Single changes in a nanobody against a bacterial STAS domain-containing protein

The target here is a STAS domain-containing protein from bacteria, possibly one domain of a longer chain. The binder is a 116-residue nanobody. Measured data have no place in what follows: every structure and every effect is computed.

Target sequence: MPKVEVRISGAPEKEKIQSKLAFSAIVKGDVIIQSRLESDATLNDHLVWLWGMLKNERRFLKTLQAEGARISCHCTTSKREIHLLPNAAEMIHLLGIELIIETKSSS

Starting nanobody: QVQLQESGGGLVQAGGSLRLSCAASGNTISGYFVGWYRQAPGKEREFVAGILRSSTYYADSVKGRFTISRDNAKNTVYLQMNSLKPEDTAVYYCAALSPYGVNSYWGQGTQVTVSS

Predicted structure:
């Protein structure tokens, strides 16, 4: 099952960022917005959820990036196939962030 | 292509309850991400509660007091607001986001006023 979150690294004033962004927390120096969807959600479901939370914050995110923050969407999955629908790809483009997919195998 | 109409707002005493409705027309919203947002005077619009399929999500400030639900037969999403506080006073909006698009459809809003 995919685990999906947006990570904001290298930003000053993390508490201000955290108070502005719903479902966010400060974790090991990063501001994290973790998708709250259940375990049967697809990558596309998670991206729709994150888009719903972040689409109106796009200017704010761009300001943070201009100030040196690195913003990316991280997906961790054990799935062999990763399906990205056109609207989800468009959402990542419109947010202006990197999508990073980490595939994990059991150890 | 989706129109949303909120109803159920009004004036209520602190500790009271209200139920907001968001009725959709023009298309079914059964698969949409539907959320309630609120905006108090002089403040930015903030997320209150959301539903996607059977999963529900709440802002920390309303968790335990508000419940979002969906009736697909009526193409309507509800927000049950209990234990209301003066700080819940705001215009409440519903918004629907298609699982296959990027644009949201918004209602016109309904005023909720909680007196102390």
């Amino acid at each position: 099952m995919p685990k999906v979150e947006v990570r904001i690294s290298g930003a000053p004033e993390k508490e201000k960022i955290q108070s502005k962004l719903a479902f966010s927390a400060i974790v090991k120096g990063d501001v994290i917005i973790q998708s709250r969807l259940e375990s049967d959600a697809t990558l596309n479901d998670h991206l729709v959820w994150l888009w719903g939370m972040l689409k109106n914050e796009r200017r704010f995110l761009k300001t943070l990036q201009a100030e040196g923050a690195r913003i990316s969407c991280h997906c961790t999955t054990s799935k062999r196939e990763i399906h990205l629908l056109p609207n989800a790809a468009e959402m990542i483009h419109l947010l202006g962030i990197e999508l990073i997919i980490e595939t994990k195998s059991s150890s | 292509q989706v129109q949303l109409q909120e109803s159920g707002g009004g004036l209520v005493q602190a500790g009271g309850s209200l139920r907001l409705s968001c009725a959709a027309s023009g298309n079914t919203i059964s698969g949409y991400f539907v959320g309630w947002y609120r905006q108090a005077p002089g403040k930015e619009r903030e997320f209150v509660a959301g539903i996607l399929r059977s999963s529900t999500y709440y802002a920390d400030s309303v968790k335990g007091r508000f419940t979002i639900s969906r009736d697909n037969a009526k193409n309507t999403v509800y927000l049950q607001m209990n234990s209301l506080k003066p700080e819940d006073t705001a215009v409440y909006y519903c918004a629907a986001l298609s699982p296959y698009g990027v644009n949201s459809y918004w209602g016109q809003g309904t005023q909720v006023t909680v007196s102390s």

Both chains are numbered sequentially from their first residue, so the nanobody numbers are not from an antibody scheme.

The starting design sits on a target helix running from D45 to M53, and reaches nearby loops and a second patch around N87 to M91. From CDR1, binder F33 lies against target W49, G52 and M53. In CDR2, L52 touches target L37, R53 forms a salt bridge with D45, and Y57 covers F23, R36, L37 and W49. In CDR3, L97 and V102 meet the hydrophobic face around V48 and W51, Y100 rests on L85, and the backbones of P99 and G101 hydrogen-bond to N87. Framework residues help too: F47 contacts F23 and M53, while E44 pairs with K20.

Each mutant below carries one change and is compared with the parent sequence, meaning the best design up to that point.

1. P99->L, in CDR3. This mutant is predicted to bind far more weakly, so the parent sequence stays. P99 hydrogen-bonds through its backbone to target N87. With leucine the model no longer settles on a reliable complex, so there are no new contacts to compare. A plausible reason is that proline's ring restrains the backbone and leucine's side chain does not, leaving the loop less well held.

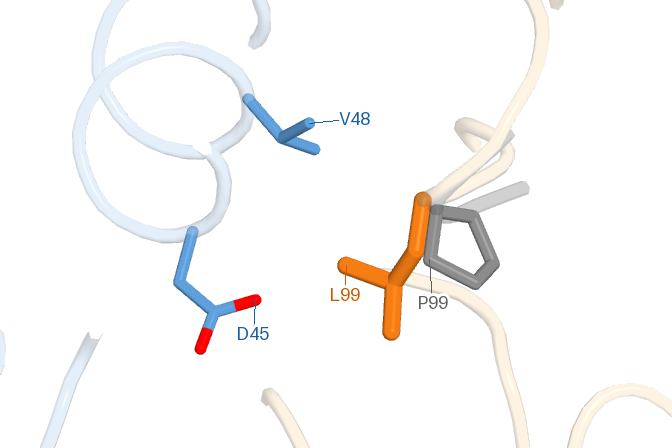
Close-up of P99->L, with the old side chain in gray, the new one in orange and target residues D45 and V48 in blue. Throughout, dashed lines are the polar contacts of just the one model drawn; the description keeps to bonds found in a majority of the models.

2. Y100->F, also in CDR3. The change is predicted to be neutral, and the parent sequence is kept. Tyrosine lies against target L85, and phenylalanine does the same. The two differ only by a hydroxyl, which makes no recorded contact in the parent, so the aromatic ring is probably the part that matters. F33 loses its contact with W49, with no visible effect on the ranking.

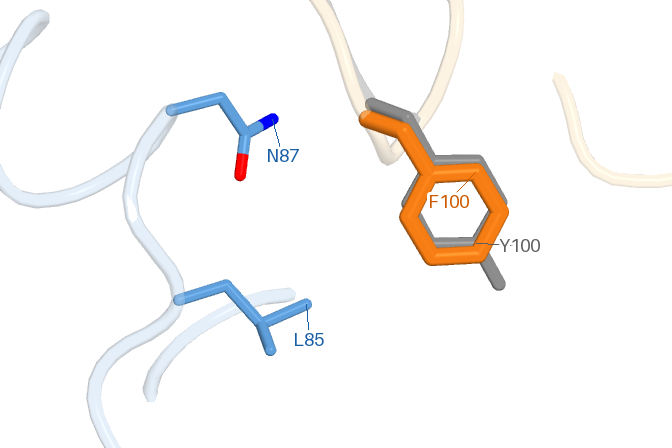
Close-up of Y100->F, with target residues L85 and N87.

3. L52->F, in CDR2. Here there is a large predicted gain, and F52 enters the parent sequence. Leucine touches only target L37. Phenylalanine keeps that contact and adds D45, V48 and W49, so it bridges the loop and the helix. The likely reason is size: a larger, flat hydrophobic side chain covers more of a surface that is itself largely hydrophobic.

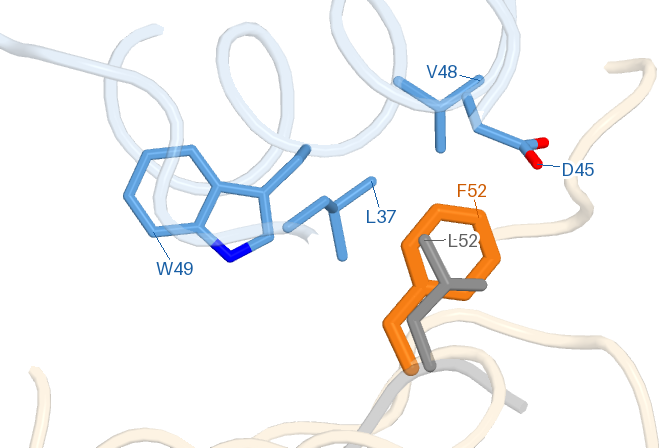
Close-up of L52->F, with target residues L37, D45, V48 and W49.

4. G101->S, in CDR3. The mutant underperforms the parent sequence by a wide margin in silico and is dropped. G101's backbone hydrogen bond to target N87 disappears, leaving serine with only marginal contact with N87 and M91. Next door, V102 loses both its backbone hydrogen bond to W51 and its packing there. R53 picks up L37 and a salt bridge with D40, but this does not compensate. Glycine has no side chain, so even a small one may not fit here.

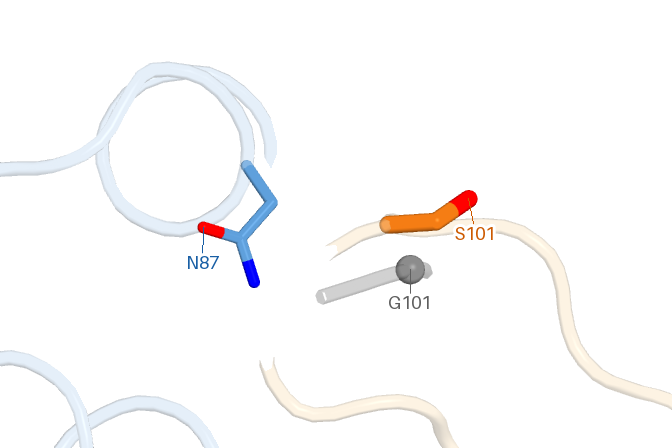
Close-up of G101->S, with target residue N87.

5. F52->D, in CDR2. Predicted binding is far weaker, and F52 stays. The phenylalanine spans target L37, D45, V48 and W49, whereas the aspartate version gives no trustworthy complex. Aspartate is small and negatively charged. It offers little to the hydrophobic residues and would probably be repelled by D45, which carries the same charge.

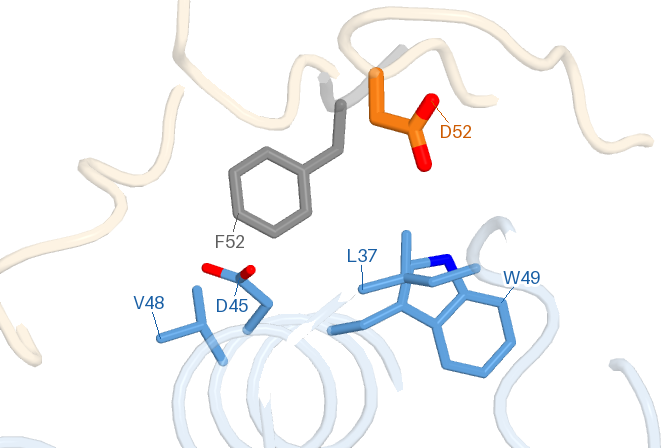
Close-up of F52->D, with target residues L37, D45, V48 and W49.

6. F33->Y, in CDR1. This one is predicted to strengthen binding, a plain gain rather than a huge one, and Y33 joins the parent sequence. Phenylalanine touches W49, G52 and M53. Tyrosine shifts to D45, V48 and W49, and its side chain hydrogen-bonds to the backbone of D45. S55 also gains a side-chain hydrogen bond to the backbone of E38, while F52 gives up V48 and W49. The added polar group may help, but the surrounding contacts move as well, so its share is unclear.

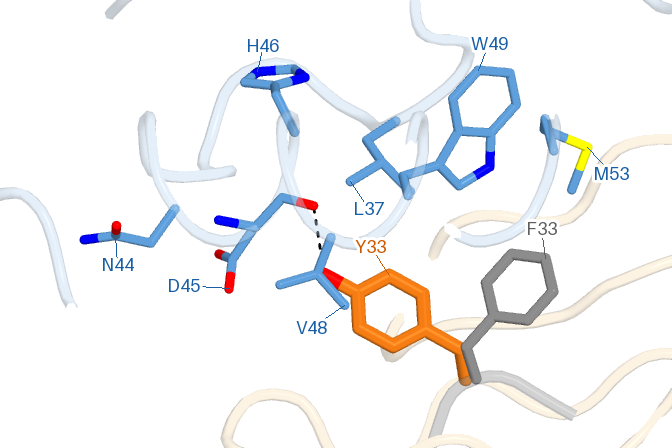
Close-up of F33->Y, with target residues L37, N44, D45, H46, V48, W49 and M53.

7. V102->N, in CDR3. A large predicted loss follows, and the parent sequence is unchanged. Valine packs on target W51 and N87, and its backbone hydrogen-bonds to W51. The asparagine mutant yields no dependable placement. Exchanging a hydrophobic side chain for a polar one beside a tryptophan is a reasonable explanation.

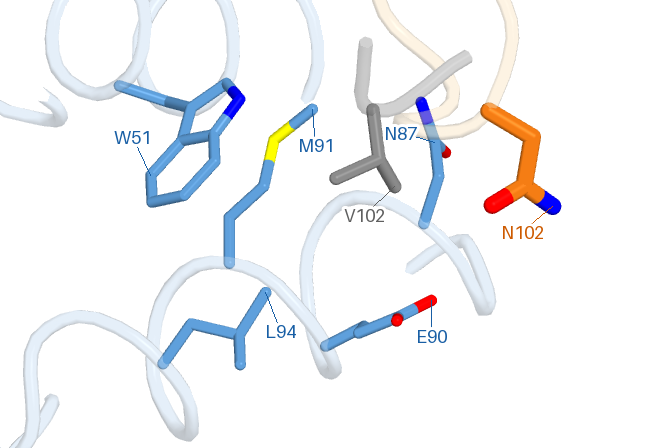
Close-up of V102->N, the variant laid onto the earlier design's pose, with target residues W51, N87, E90, M91 and L94.

8. S98->D, again in CDR3. The change is predicted to be strongly deleterious and is not kept. S98 makes only slight contact with target V48, so the parent's contacts do not explain so large a drop, and the mutant has no reliable complex to inspect. A new negative charge beside a hydrophobic residue may be unwelcome, but that is a guess.

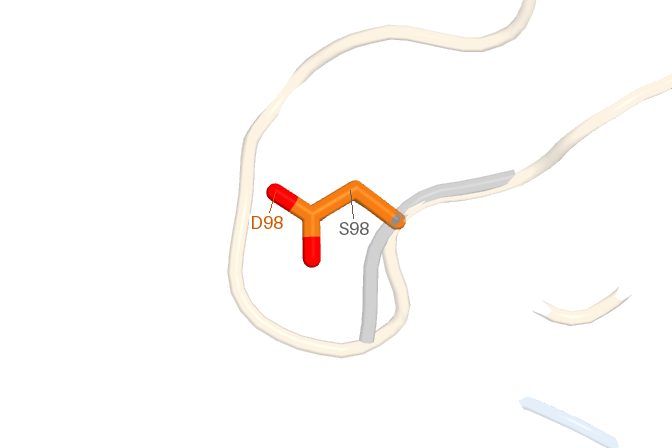
Close-up of S98->D, the variant laid onto the earlier design's pose, with no target residue close enough to be drawn.

9. Y57->D, in CDR2. Predicted binding becomes far weaker, so Y57 remains. Tyrosine covers target F23, R36 and W49. Aspartate gains a salt bridge with R36 and still touches W49, but loses F23. Y33 also drops its hydrogen bond to the D45 backbone. The new charge pair apparently does not pay for the lost aromatic surface.

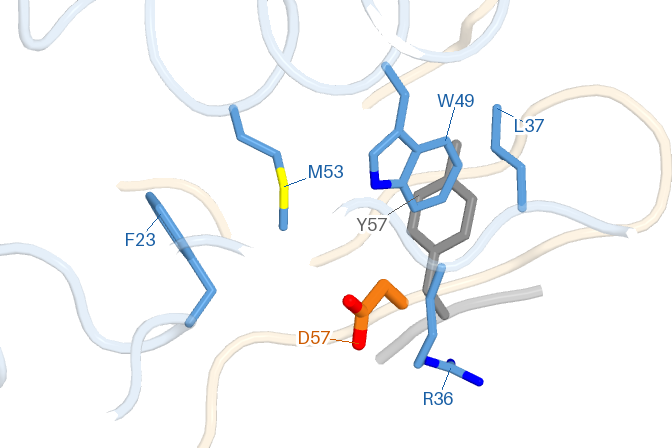
Close-up of Y57->D, with target residues F23, R36, L37, W49 and M53.

10. R53->I, in CDR2. The mutant underperforms in silico, by a plain rather than drastic margin, and R53 is retained. Arginine forms a salt bridge with target D45. Isoleucine still touches D45 but has no charge to pair with it, which is the simplest explanation. Y33 again loses its hydrogen bond to the D45 backbone, though it gains contact with G52 and M53.

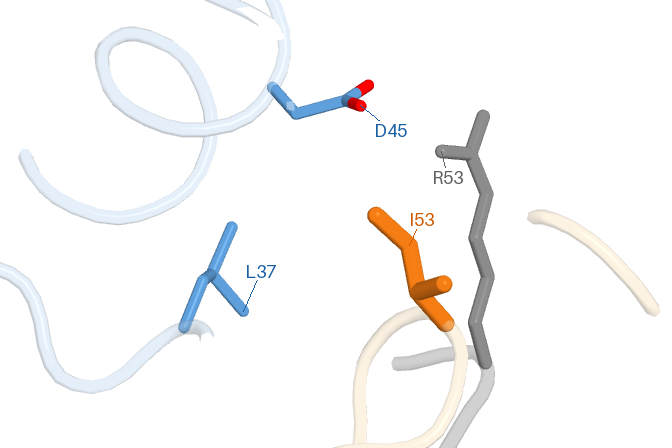
Close-up of R53->I, with target residues L37 and D45.

11. F52->N, in CDR2. This is another large predicted loss, and the parent sequence stands. Phenylalanine rests on target L37 and D45, while asparagine reaches only L37. Y57 now touches L37 too, without rescuing the design. Asparagine is uncharged, so charge repulsion cannot be the whole story at this position. Lost size and hydrophobicity fit both this mutant and the aspartate one.

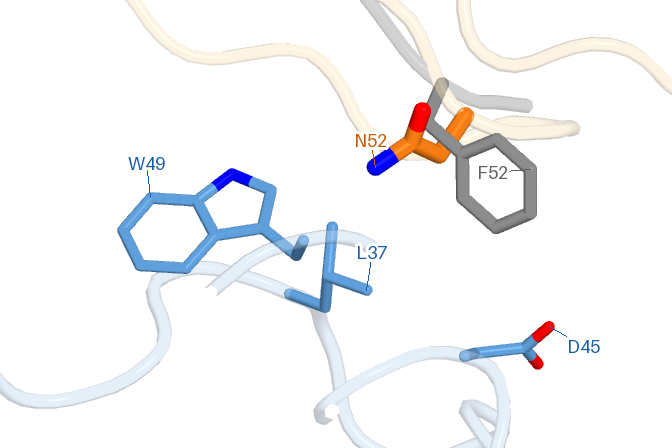
Close-up of F52->N, with target residues L37, D45 and W49.

12. Y33->M, in CDR1. Methionine outperforms tyrosine in silico, a plain gain, and M33 is carried forward. The side-chain hydrogen bond to the D45 backbone goes, as does contact with D45 itself. M33 packs on V48, W49 and G52 instead. Around it, F52 regains V48, R53 packs on D45 as well as pairing with it, and V102 reaches M91. A flexible hydrophobic side chain probably suits this patch, and the tyrosine's hydrogen bond is evidently not essential.

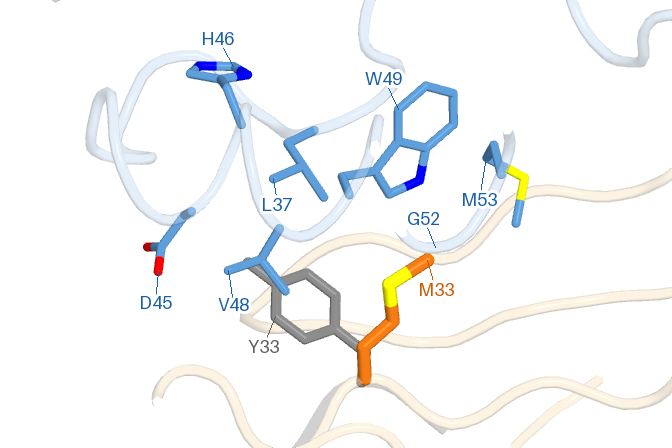
Close-up of Y33->M, with target residues L37, D45, H46, V48, W49, G52 and M53.

13. V102->I, in CDR3. Predicted binding is essentially unchanged, and valine is kept. Both side chains pack on target W51, N87, E90 and M91, and both residues keep the backbone hydrogen bond to W51. Isoleucine is only slightly larger and equally hydrophobic, in keeping with a neutral result.

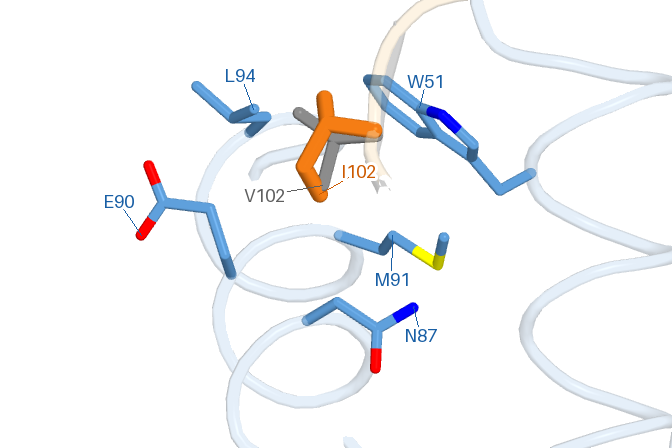
Close-up of V102->I, with target residues W51, N87, E90, M91 and L94.

14. Y100->T, in CDR3. The change is predicted to weaken binding, and Y100 stays. Threonine loses the packing on target L85. Its backbone now hydrogen-bonds to N87, but P99 gives up its own bond to that residue, and M33 and L97 both lose V48. Threonine is much smaller and has no ring, which probably leaves L85 uncovered.

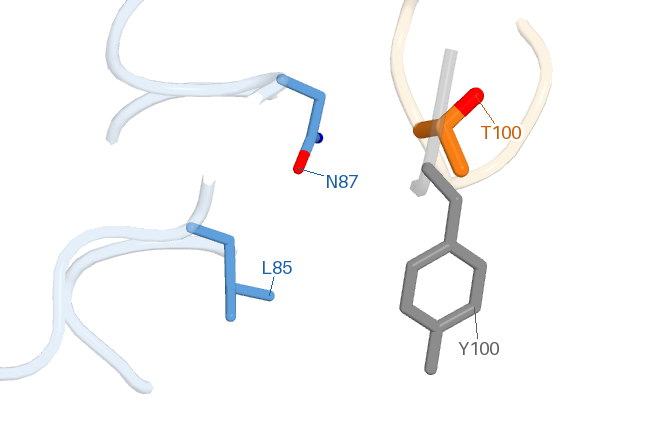
Close-up of Y100->T, with target residues L85 and N87.

15. Y100->F, now tried alongside F52 and M33. It is predicted to be neutral once more, and the parent sequence is unchanged. Both rings pack on target L85 and no other contact shifts. The hydroxyl again appears dispensable.

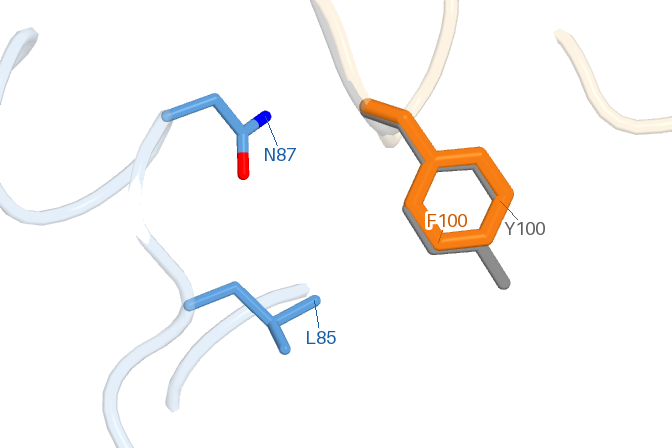
Close-up of Y100->F in the later parent sequence, with target residues L85 and N87.

16. Y58->F, in CDR2. No real difference is predicted, and tyrosine is kept. Residue 58 sits at the margin, only grazing target F23 before and after. Removing a hydroxyl from a side chain that does so little would be expected to matter little.

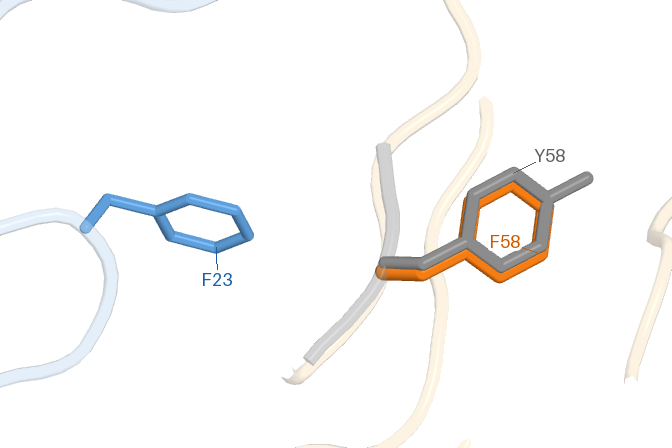
Close-up of Y58->F, with target residue F23.

17. Y57->E, in CDR2. The mutant is predicted to bind far more weakly and is dropped. Glutamate forms a salt bridge with target R36 and touches W49 and M53, but F23 is lost, just as with aspartate. M33 also loses V48, and S55 loses its hydrogen bond to the E38 backbone. A longer acid still cannot replace the tyrosine's broad aromatic surface.

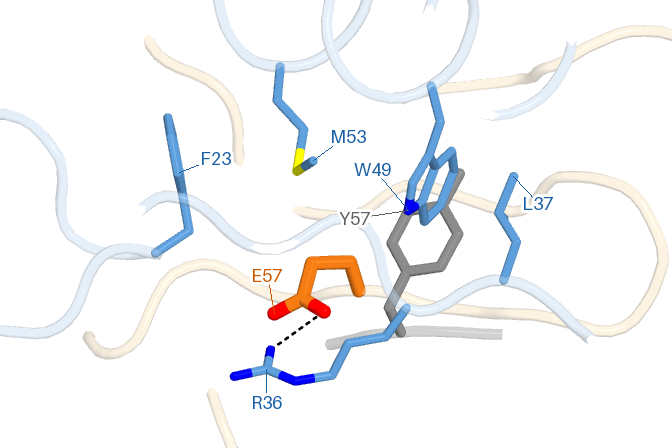
Close-up of Y57->E, with target residues F23, R36, L37, W49 and M53.

18. F52->L, in CDR2. This restores the starting residue beside M33, and it brings a predicted loss, so F52 stays. Leucine packs on target L37 and W49 but gives up D45 and V48. L97 gains W51 and V102 gains L94, which is not enough to compensate. The smaller side chain probably covers less of the surface.

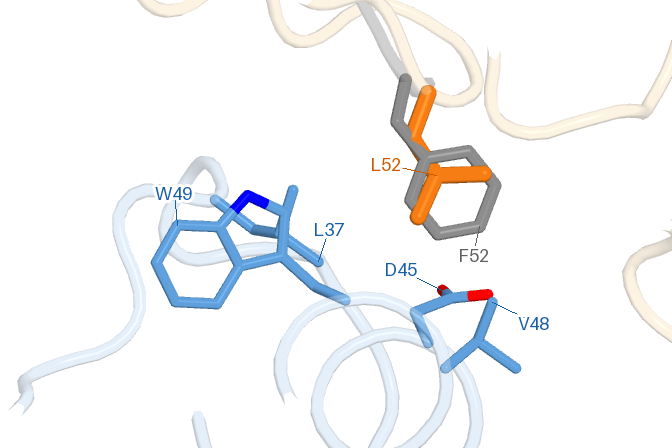
Close-up of F52->L, with target residues L37, D45, V48 and W49.

The best design overall is therefore the Y33->M mutant, which differs from the start by F33->M and L52->F. It is predicted to bind far more strongly than the starting nanobody.

Final nanobody: QVQLQESGGGLVQAGGSLRLSCAASGNTISGYMVGWYRQAPGKEREFVAGIFRSSTYYADSVKGRFTISRDNAKNTVYLQMNSLKPEDTAVYYCAALSPYGVNSYWGQGTQVTVSS

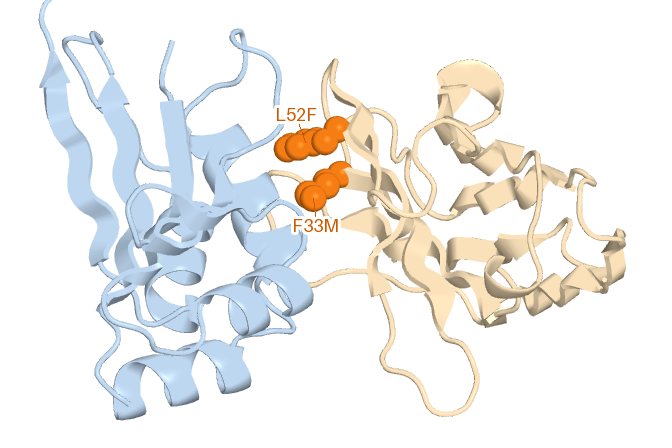
The whole final complex, with the target in pale blue, the binder in pale orange and the side chains that differ from the start as orange spheres.

What does this target want from a binder? The predictions favor a mostly hydrophobic surface laid over the helix and its neighboring loops, with charge used sparingly. Position 52 carries much of the interface and favors phenylalanine: leucine is weaker, and asparagine and aspartate are far weaker. Position 57 favors tyrosine over target F23, R36 and W49, and acids there fail even when they pair with R36. At position 33, tyrosine ranks above phenylalanine and methionine above tyrosine, although neighboring contacts shift each time.

In CDR3, position 102 favors a branched hydrophobic side chain, valine or isoleucine, and disfavors asparagine. Position 100 favors an aromatic ring against L85, with or without a hydroxyl. P99 and G101 are best left alone, judging by the one replacement tried at each, and an acid at position 98 is best avoided, though the reason is unclear. R53 is worth keeping for its charge pairing with D45, on the evidence of isoleucine alone. E44, F47 and S104 also make contacts in the final model, but no change tests them, so their importance remains open.